Mutating a nanobody against a Streptomyces anti-sigma factor antagonist

The target is an anti-sigma factor antagonist from Streptomyces: MADTPSPGRHGRQSEQTRHGRLSVVRSAVDGVRVVALHGEIDHAVKDEFHQALIPEDGTPPPRTVVDLSDVTFMDSSGINVFIAAHHTVKEAAGWLRIAAPSESVLRVIQLIGLDAVIPCHPTLEQARTA

The starting nanobody, numbered sequentially along its chain, is: EVQLVESGGRLVRTGGSLRLSCAASGFTFSGAAMGWFRQAPGKEREVVAAISANGNRIWHADSVKGRFTISRDNAKNTVYLQMNSLKPEDTAVYYCAAVVINFRRGNLSEYWGQGTQVTVSS

Modelled complex:
Amino acid sequence: MADTPSPGRHGRQSEQTRHGRLSVVRSAVDGVRVVALHGEIDHAVKDEFHQALIPEDGTPPPRTVVDLSDVTFMDSSGINVFIAAHHTVKEAAGWLRIAAPSESVLRVIQLIGLDAVIPCHPTLEQARTA
Amino acid sequence: EVQLVESGGRLVRTGGSLRLSCAASGFTFSGAAMGWFRQAPGKEREVVAAISANGNRIWHADSVKGRFTISRDNAKNTVYLQMNSLKPEDTAVYYCAAVVINFRRGNLSEYWGQGTQVTVSS
């Protein structure tokens, strides 16, 4: 899926995501679920993003790496989803880790202090094997 | 109830200096990341500077680096923006914002002040 749009000043109609929507690729490596995200994380996609981070029923304990290497923007909606997902995964005796955030996304993570509870790693490999 | 009250905005001349203050109440200030944003007429609001809860991580936008400095005083529940070498393009309404993570509830709250006008004349 090609993602070329910038968010417009146009109204945020329901279902009017104009190819700027978040794209999610799920895989697994050595018992670790990898959720790779592409695009921008904002209020318009927060439910889709949250759903992607929630483990499937009957898969305890969840071990998840969220790969942000192709995420170009993240606002407070995205941070809030990470906080909620971390809380859910911790209740299931699992863990959530972040891989490869861009410099700008990492700056937000660090300023807000999200990295104090969700470990962040420069690469997917490091996050998987930490 | 959470309140963020900005003060200190006024008319200043090009090259002048100004210090903005934002007094916070109604939440645990020392647990909040703080930021300054600005919005010029006809433009989108943009982040100017941000500072982590304990003050150990600070960021300034490229357009203001070397001229503006964010700081905080957790004993006074106040965040500041020292603005030096002001330019006409710094003219905007400046907003204080706070971000608080509630780890027990699993959520994040954002709070905003009402804004203070800074006008830089030629």
């Amino acid at each position: 899926m090609a993602d070329t749009p910038s968010p417009g000043r146009h109204g945020r109609q329901s279902e009017q995501t104009r190819h700027g929507r978040l794209s999610v690729v799920r895989s697994a490596v050595d018992g670790v679920r990898v959720v790779a995200l592409h695009g921008e994380i904002d209020h318009a996609v927060k439910d889709e993003f949250h759903q992607a981070l929630i483990p499937e029923d009957g898969t305890p304990p969840p071990r998840t790496v969220v790969d942000l290497s192709d995420v170009t923007f993240m606002d407070s909606s995205g941070i809030n989803v990470f906080i909620a997902a971390h809380h859910t995964v911790k209740e299931a005796a699992g863990w959530l880790r972040i891989a490869a955030p861009s410099e700008s996304v990492l700056r937000v993570i660090q300023l807000i202090g999200l990295d104090a509870v969700i470990p962040c790693h420069p690469t997917l490999e490091q996050a998987r094997t930490a | 109830e959470v309140q963020l009250v900005e003060s200190g905005g006024r008319l200043v001349r090009t090259g002048g200096s100004l210090r903005l203050s934002c007094a916070a109440s109604g939440f645990t200030f020392s647990g909040a990341a703080m930021g300054w944003f600005r919005q010029a007429p006809g433009k989108e609001r943009e982040v100017v500077a941000a500072i982590s809860a304990n003050g150990n991580r600070i960021w300034h936008a490229d357009s203001v680096k070397g001229r503006f400095t964010i700081s905080r005083d957790n004993a006074k529940n106040t965040v500041y923006l020292q603005m030096n070498s002001l330019k006409p393009e710094d003219t905007a309404v400046y907003y204080c914002a706070a971000v608080v993570i509630n780890f027990r509830r699993g959520n994040l709250s954002e709070y905003w002040g009402q804004g203070t006008q800074v006008t830089v004349s030629s």

All structures and binding outcomes here are computed predictions, untested by experiment.

Problem: The first step mutates the binder from W to E at position 59 and F to L at position 103. W59 rests against target R107, and F103 against target V117. Would one expect weaker binding?

Solution: No, far better binding is predicted, and this variant becomes the parent sequence. E59 adds a salt bridge to target R107, while binder R57 loses one to target D115. Binder I101 now joins L103 on target V117, perhaps because leucine leaves more room. Either mutation could drive the gain.

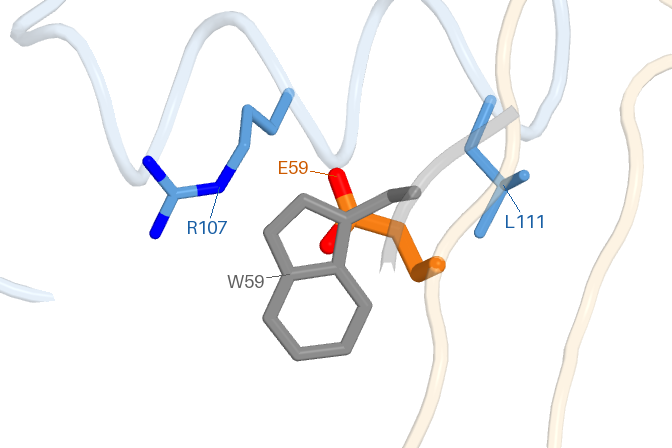
W (gray) to E (orange) at position 59, with target R107 and L111 in blue. Each close-up shows one of several predicted models, with close polar atoms joined by dashes; only those that persist from model to model count as bonds in the text.

Problem: Binder S52 touches target L111, L103 touches target V117, and the backbone of R104 hydrogen-bonds to target H87. What do S to M at position 52, L to N at position 103 and R to K at position 104 do to binding?

Solution: They severely impair predicted binding, and the parent stays. No reliable pose emerges, though polar asparagine may be a poor partner for valine.

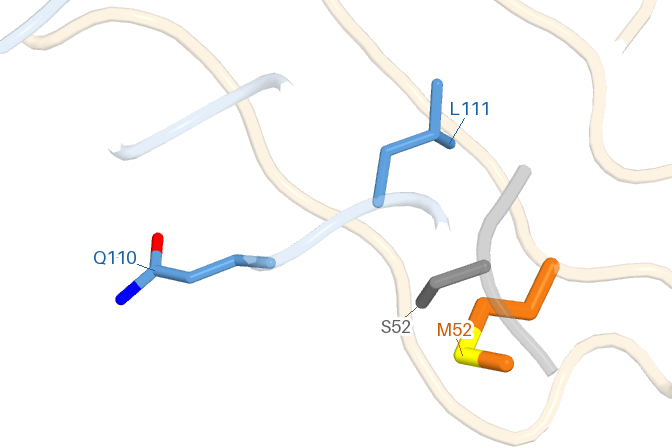
S to M at position 52, near target Q110 and L111.

Problem: Binder E59 pairs with target R107, and L103 meets target V117. With E to W at position 59 and L to Y at position 103, does the binder hold on as well?

Solution: No, its modelled hold is far weaker, so neither is kept. Both residues retain their neighbors, but the salt bridge goes and binder I101 leaves target V117. An aromatic ring at 103 may crowd it out.

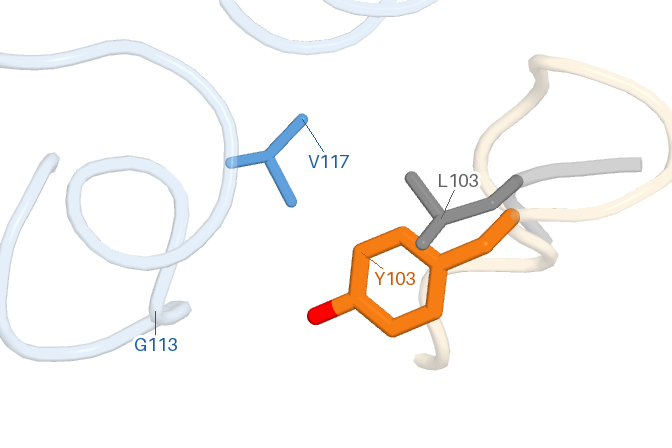
L to Y at position 103, near target G113 and V117.

Problem: Is the interaction likely to be reinforced by E to W at position 59 with V to F at position 99? E59 has its salt bridge to target R107, and V99 lies against target I112.

Solution: Yes, reinforcement is predicted, and both carry forward. W59 still leans on target R107, so the salt bridge appears dispensable. F99 has no steady partner here, but binder L108 gains target I112, suggesting that their loop, CDR3, settles differently.

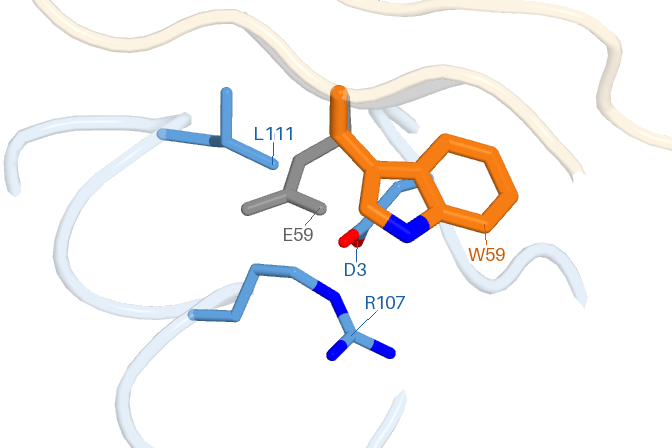
E to W at position 59, with the old binder laid onto the new pose, near target D3, R107 and L111.

Problem: Binder S52 touches target L111, while L108 nestles among target S76, I79, N80, I83 and I112, its backbone bonded to that N80. What is the effect of S to G at position 52 and L to I at position 108?

Solution: Strongly negative in the prediction, with no dependable pose, so the parent stands. Glycine may loosen CDR2, or isoleucine, which branches nearer the backbone, may fit leucine's niche badly.

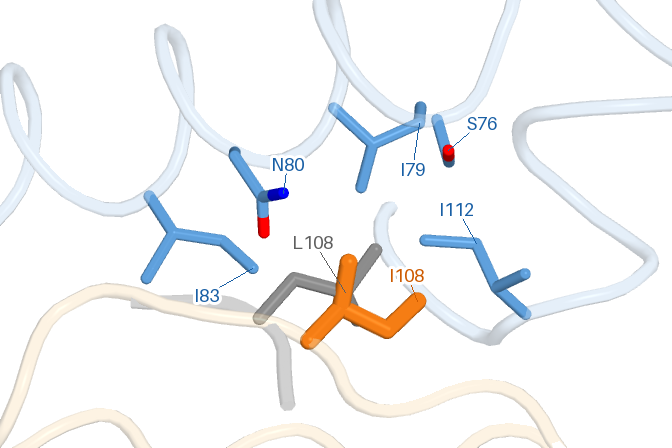
L to I at position 108, among target S76, I79, N80, I83 and I112.

Problem: This step makes A to R at position 50, I to M at position 101 and L to Q at position 103. A50 touches target L111, and I101 covers target I83, I112, G113 and V117. L103 meets target V117 and, through its backbone, target H87. Should we anticipate weaker binding?

Solution: Yes, much weaker binding is expected, and all are dropped. R50 and Q103 keep their hydrophobic neighbors, probably a poor setting for polar groups, while M101 trades target I112 for L114. Binder L108 loses target I83, and binder R57 swaps its hydrogen bond to target Q110 for a salt bridge to target D115.

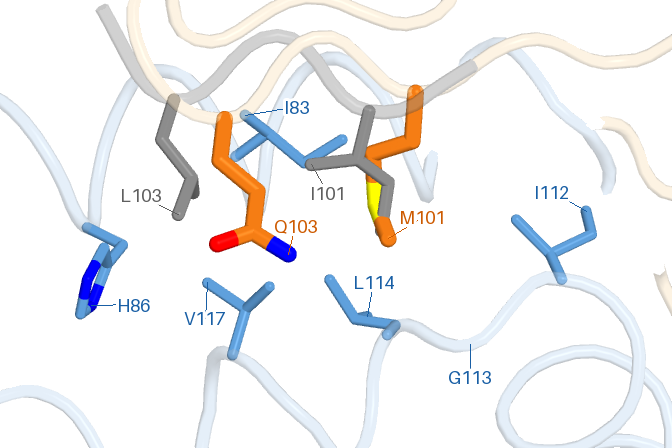
I to M at position 101 and L to Q at position 103, near target I83, I112, L114 and V117.

Problem: How is binding affected by G to K at position 31, S to N at position 52 and S to Q at position 109? Of these, only S52 has a steady partner, target L111.

Solution: Predicted binding is enhanced, and all three enter the parent sequence. N52 still touches target L111 and the others gain no steady partner, so the contacts do not explain the improvement.

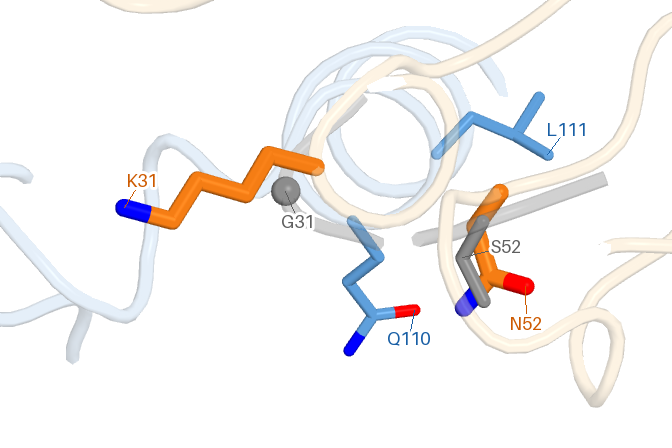
S to N at position 52 and G to K at position 31, with target Q110 and L111.

Problem: Binder N107 grazes target N80 and I83, and E110 hydrogen-bonds to target S76. Is the grip as good after N to F at position 107 and E to H at position 110?

Solution: No, the computed grip is weaker, and the parent remains. Both new residues only brush the target, and binder F99 replaces L108 on target I112. The lost hydrogen bond is a plausible cause.

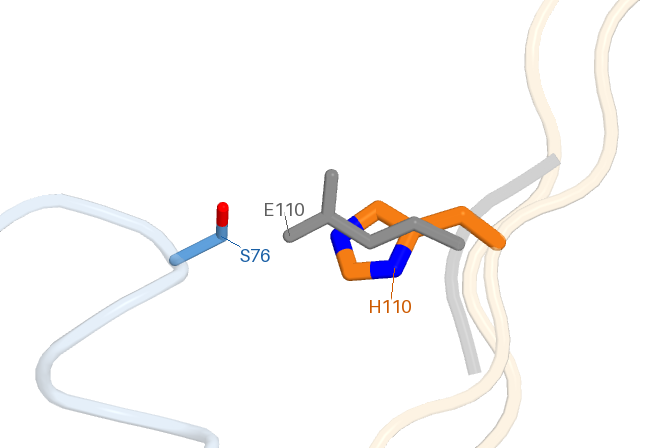
E to H at position 110, beside target S76.

Problem: Binder R57 hydrogen-bonds to target Q110, as binder E110 does to target S76. Are R to T at position 57 and E to S at position 110 likely to strengthen the interaction?

Solution: No, they are predicted to undermine it and are discarded. T57 touches target L111 instead, S110 has no steady contact, and binder F99 again takes target I112 from L108. The shorter side chains probably cannot reach their former partners.

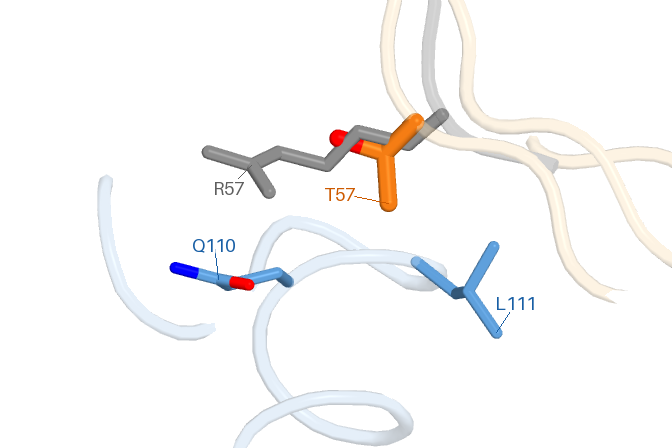
R to T at position 57, near target Q110 and L111.

Problem: Binder K31 has no steady contact, N52 touches target L111, and R104 bonds to target H87. What is the predicted effect of K to R at position 31, N to S at position 52 and R to E at position 104?

Solution: Neutral. The contacts persist and the parent is retained. Reversing the charge at 104 is probably tolerated because its hydrogen bond uses the backbone.

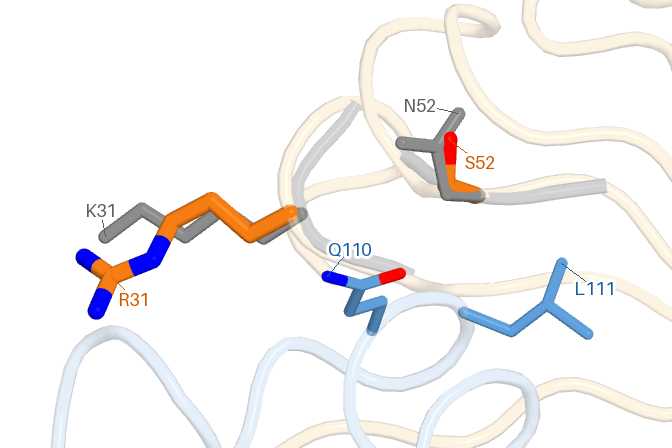
N to S at position 52 and K to R at position 31, with target Q110 and L111.

Problem: Binder I58 skims target L111, I101 sits among target I83, I112, G113 and V117, and E110 bonds to target S76. Would one expect I to A at position 58, I to Y at position 101 and E to N at position 110 to weaken binding?

Solution: Yes, far weaker binding is predicted, so none is kept. The pose is too uncertain to read, but tyrosine may be too large for the site at 101.

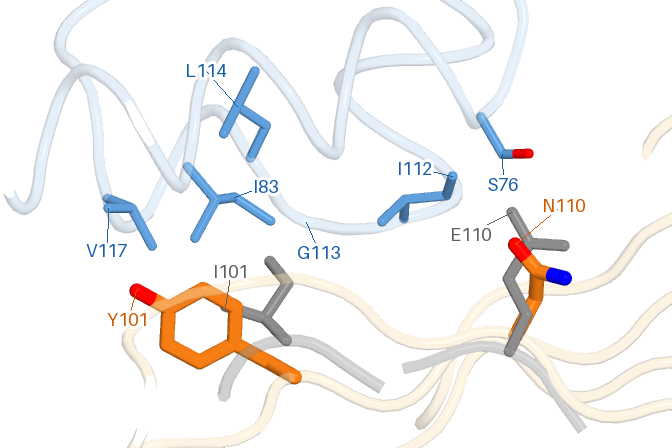
I to Y at position 101 and E to N at position 110, laid onto the parent's pose, near target S76, I83, I112 and V117.

Problem: What happens with K to R at position 31, R to E at position 104 and N to Y at position 107? K31 lacks a steady partner, R104 bonds to target H87, and N107 brushes target N80 and I83.

Solution: Modelled binding is about unchanged, and the parent stays. E104 keeps the backbone bond and Y107 remains marginal, suggesting that a ring there buries little surface.

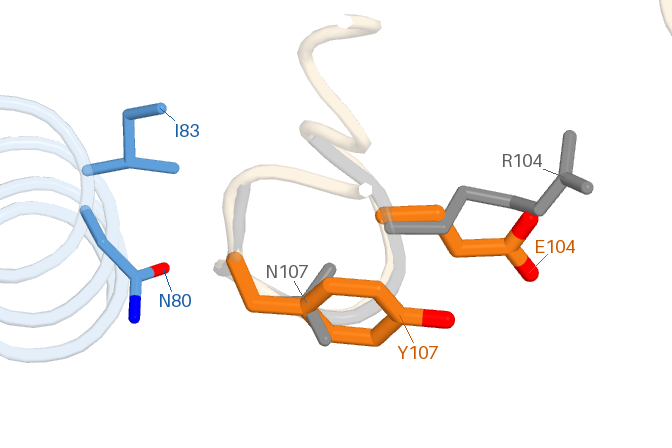
R to E at position 104 and N to Y at position 107, with target N80 and I83.

Problem: Does the binder hold on as well with only K to R at position 31 and N to S at position 52? K31 makes no steady contact, and N52 meets target L111.

Solution: Yes, about as well in the prediction, and the parent is unchanged. Serine also reaches target L111, so the earlier three-mutation gain may owe more to position 31 or 109.

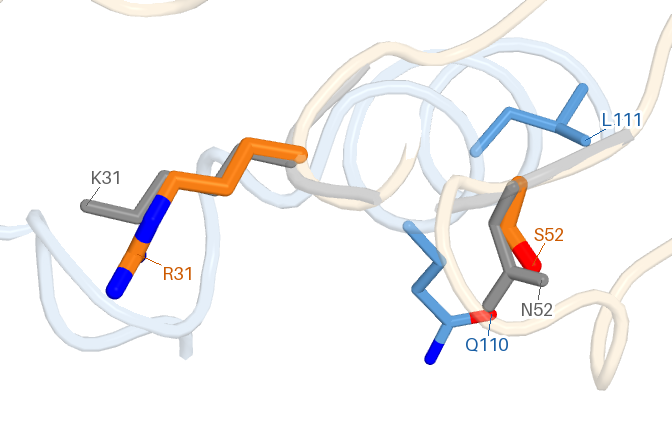
N to S at position 52 and K to R at position 31, with target Q110 and L111.

Problem: Binder I58 grazes target L111, and G106 bonds backbone to backbone with target A84. Will I to L at position 58 and G to S at position 106 reinforce the interaction?

Solution: No, it is expected to stay much as it is, and neither is adopted. L58 has no steady contact. S106 bonds to and rests on target H87 while binder R104 loses its bond there, apparently an even trade.

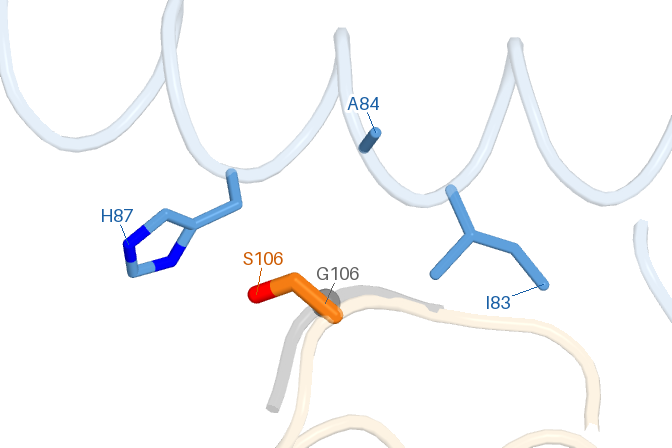
G to S at position 106, near target I83, A84 and H87.

Problem: Binder A33 lies against target I112, and I58 skims target L111. What is the effect of A to L at position 33 with I to L at position 58?

Solution: Strongly negative for predicted binding, so both are dropped. L33 spans target L111 and I112, but binder A50 loses target L111 and binder I101 loses target G113. Since L58 was tolerated in the previous step, crowding at 33 is the likelier cause.

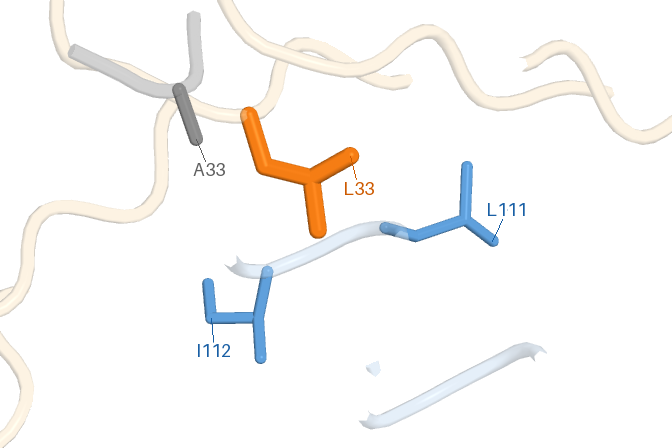
A to L at position 33, against target L111 and I112.

Problem: Binder I101 contacts target I83, I112, G113 and V117, while R105 just reaches target H87. Should we anticipate poorer binding from I to L at position 101 and R to T at position 105?

Solution: Yes, far poorer binding is predicted, with no trustworthy pose, and the parent stands. Every variant replacing I101 fares badly, hinting that its exact shape matters, although none changes it alone.

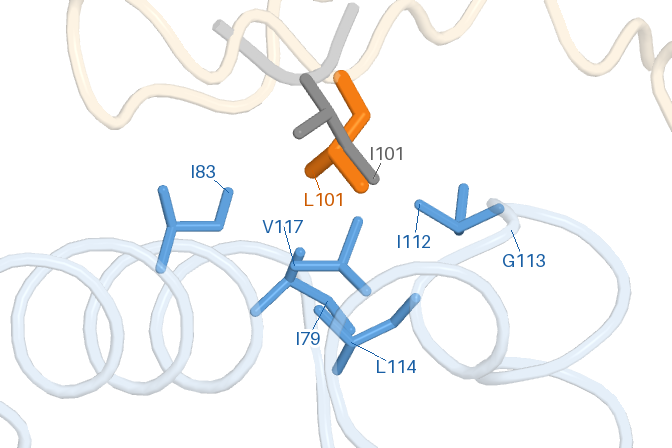
I to L at position 101, among target I83, I112, G113 and V117.

Problem: What do L to W at position 103 and R to E at position 104 do to binding? L103 touches target V117, and the R104 backbone bonds to target H87.

Solution: They greatly impair computed binding and are not kept. W103 spreads over target I83, H86, L114 and V117, yet binder I101 loses target V117 and binder L108 cedes target I112 to F99. E104 keeps its bond and was tolerated before, which points to tryptophan's bulk.

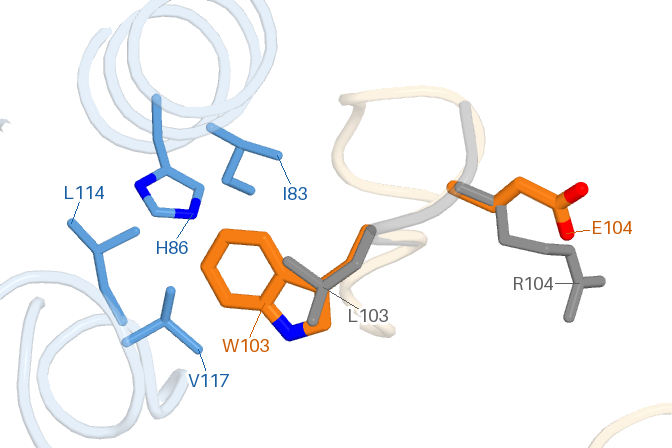
L to W at position 103 and R to E at position 104, near target I83, H86, L114 and V117.

Problem: Binder R105 brushes target H87, and L108 sits among target S76, I79, N80, I83 and I112. Is the hold as firm after R to Y at position 105 and L to Q at position 108?

Solution: No, the predicted hold is far weaker, and the parent remains. No clear pose forms, plausibly because glutamine puts a polar amide into a largely hydrophobic site.

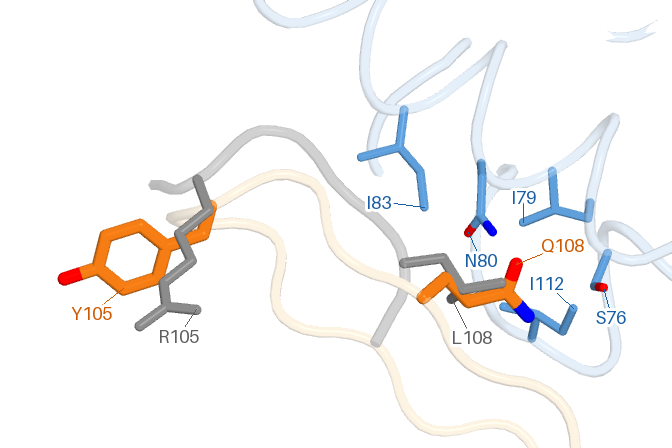
L to Q at position 108 and R to Y at position 105, with target S76, I79, N80, I83 and I112.

The best design of the series carries G to K at position 31, S to N at position 52, V to F at position 99, F to L at position 103 and S to Q at position 109. Its interface is confidently modelled, with F99 against target S76, and it is predicted to bind far better than the start.

Its sequence is: EVQLVESGGRLVRTGGSLRLSCAASGFTFSKAAMGWFRQAPGKEREVVAAINANGNRIWHADSVKGRFTISRDNAKNTVYLQMNSLKPEDTAVYYCAAFVINLRRGNLQEYWGQGTQVTVSS

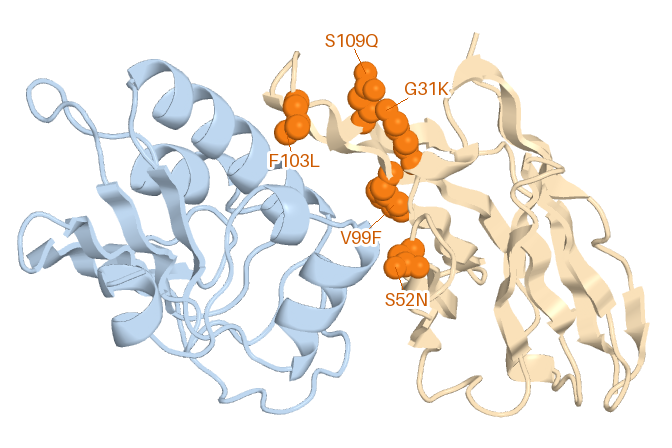
The final complex, with the target pale blue, the binder pale orange and side chains that differ from the start as orange spheres.

For this target, the predictions favor closely fitted aliphatic side chains in CDR3: isoleucine at 101 and leucine at 103 and 108, covering the helical surface around target I79, I83, I112 and V117. Beside target L111 and I112, they favor alanine at binder positions 33 and 50, and serine or asparagine at 52. The preferred design also has aromatics at 59 and 99, with binder R57 and E110 long enough to hydrogen-bond to target Q110 and S76. Binder position 104 bonds through its backbone and accepts either charge.

Because the mutations come in groups, most of these preferences are inferences. The predictions disfavor aromatic or polar residues at 103, bulk at 33 and 50, shorter side chains at 57 and 110, and even a swap between leucine and isoleucine at 101 or 108.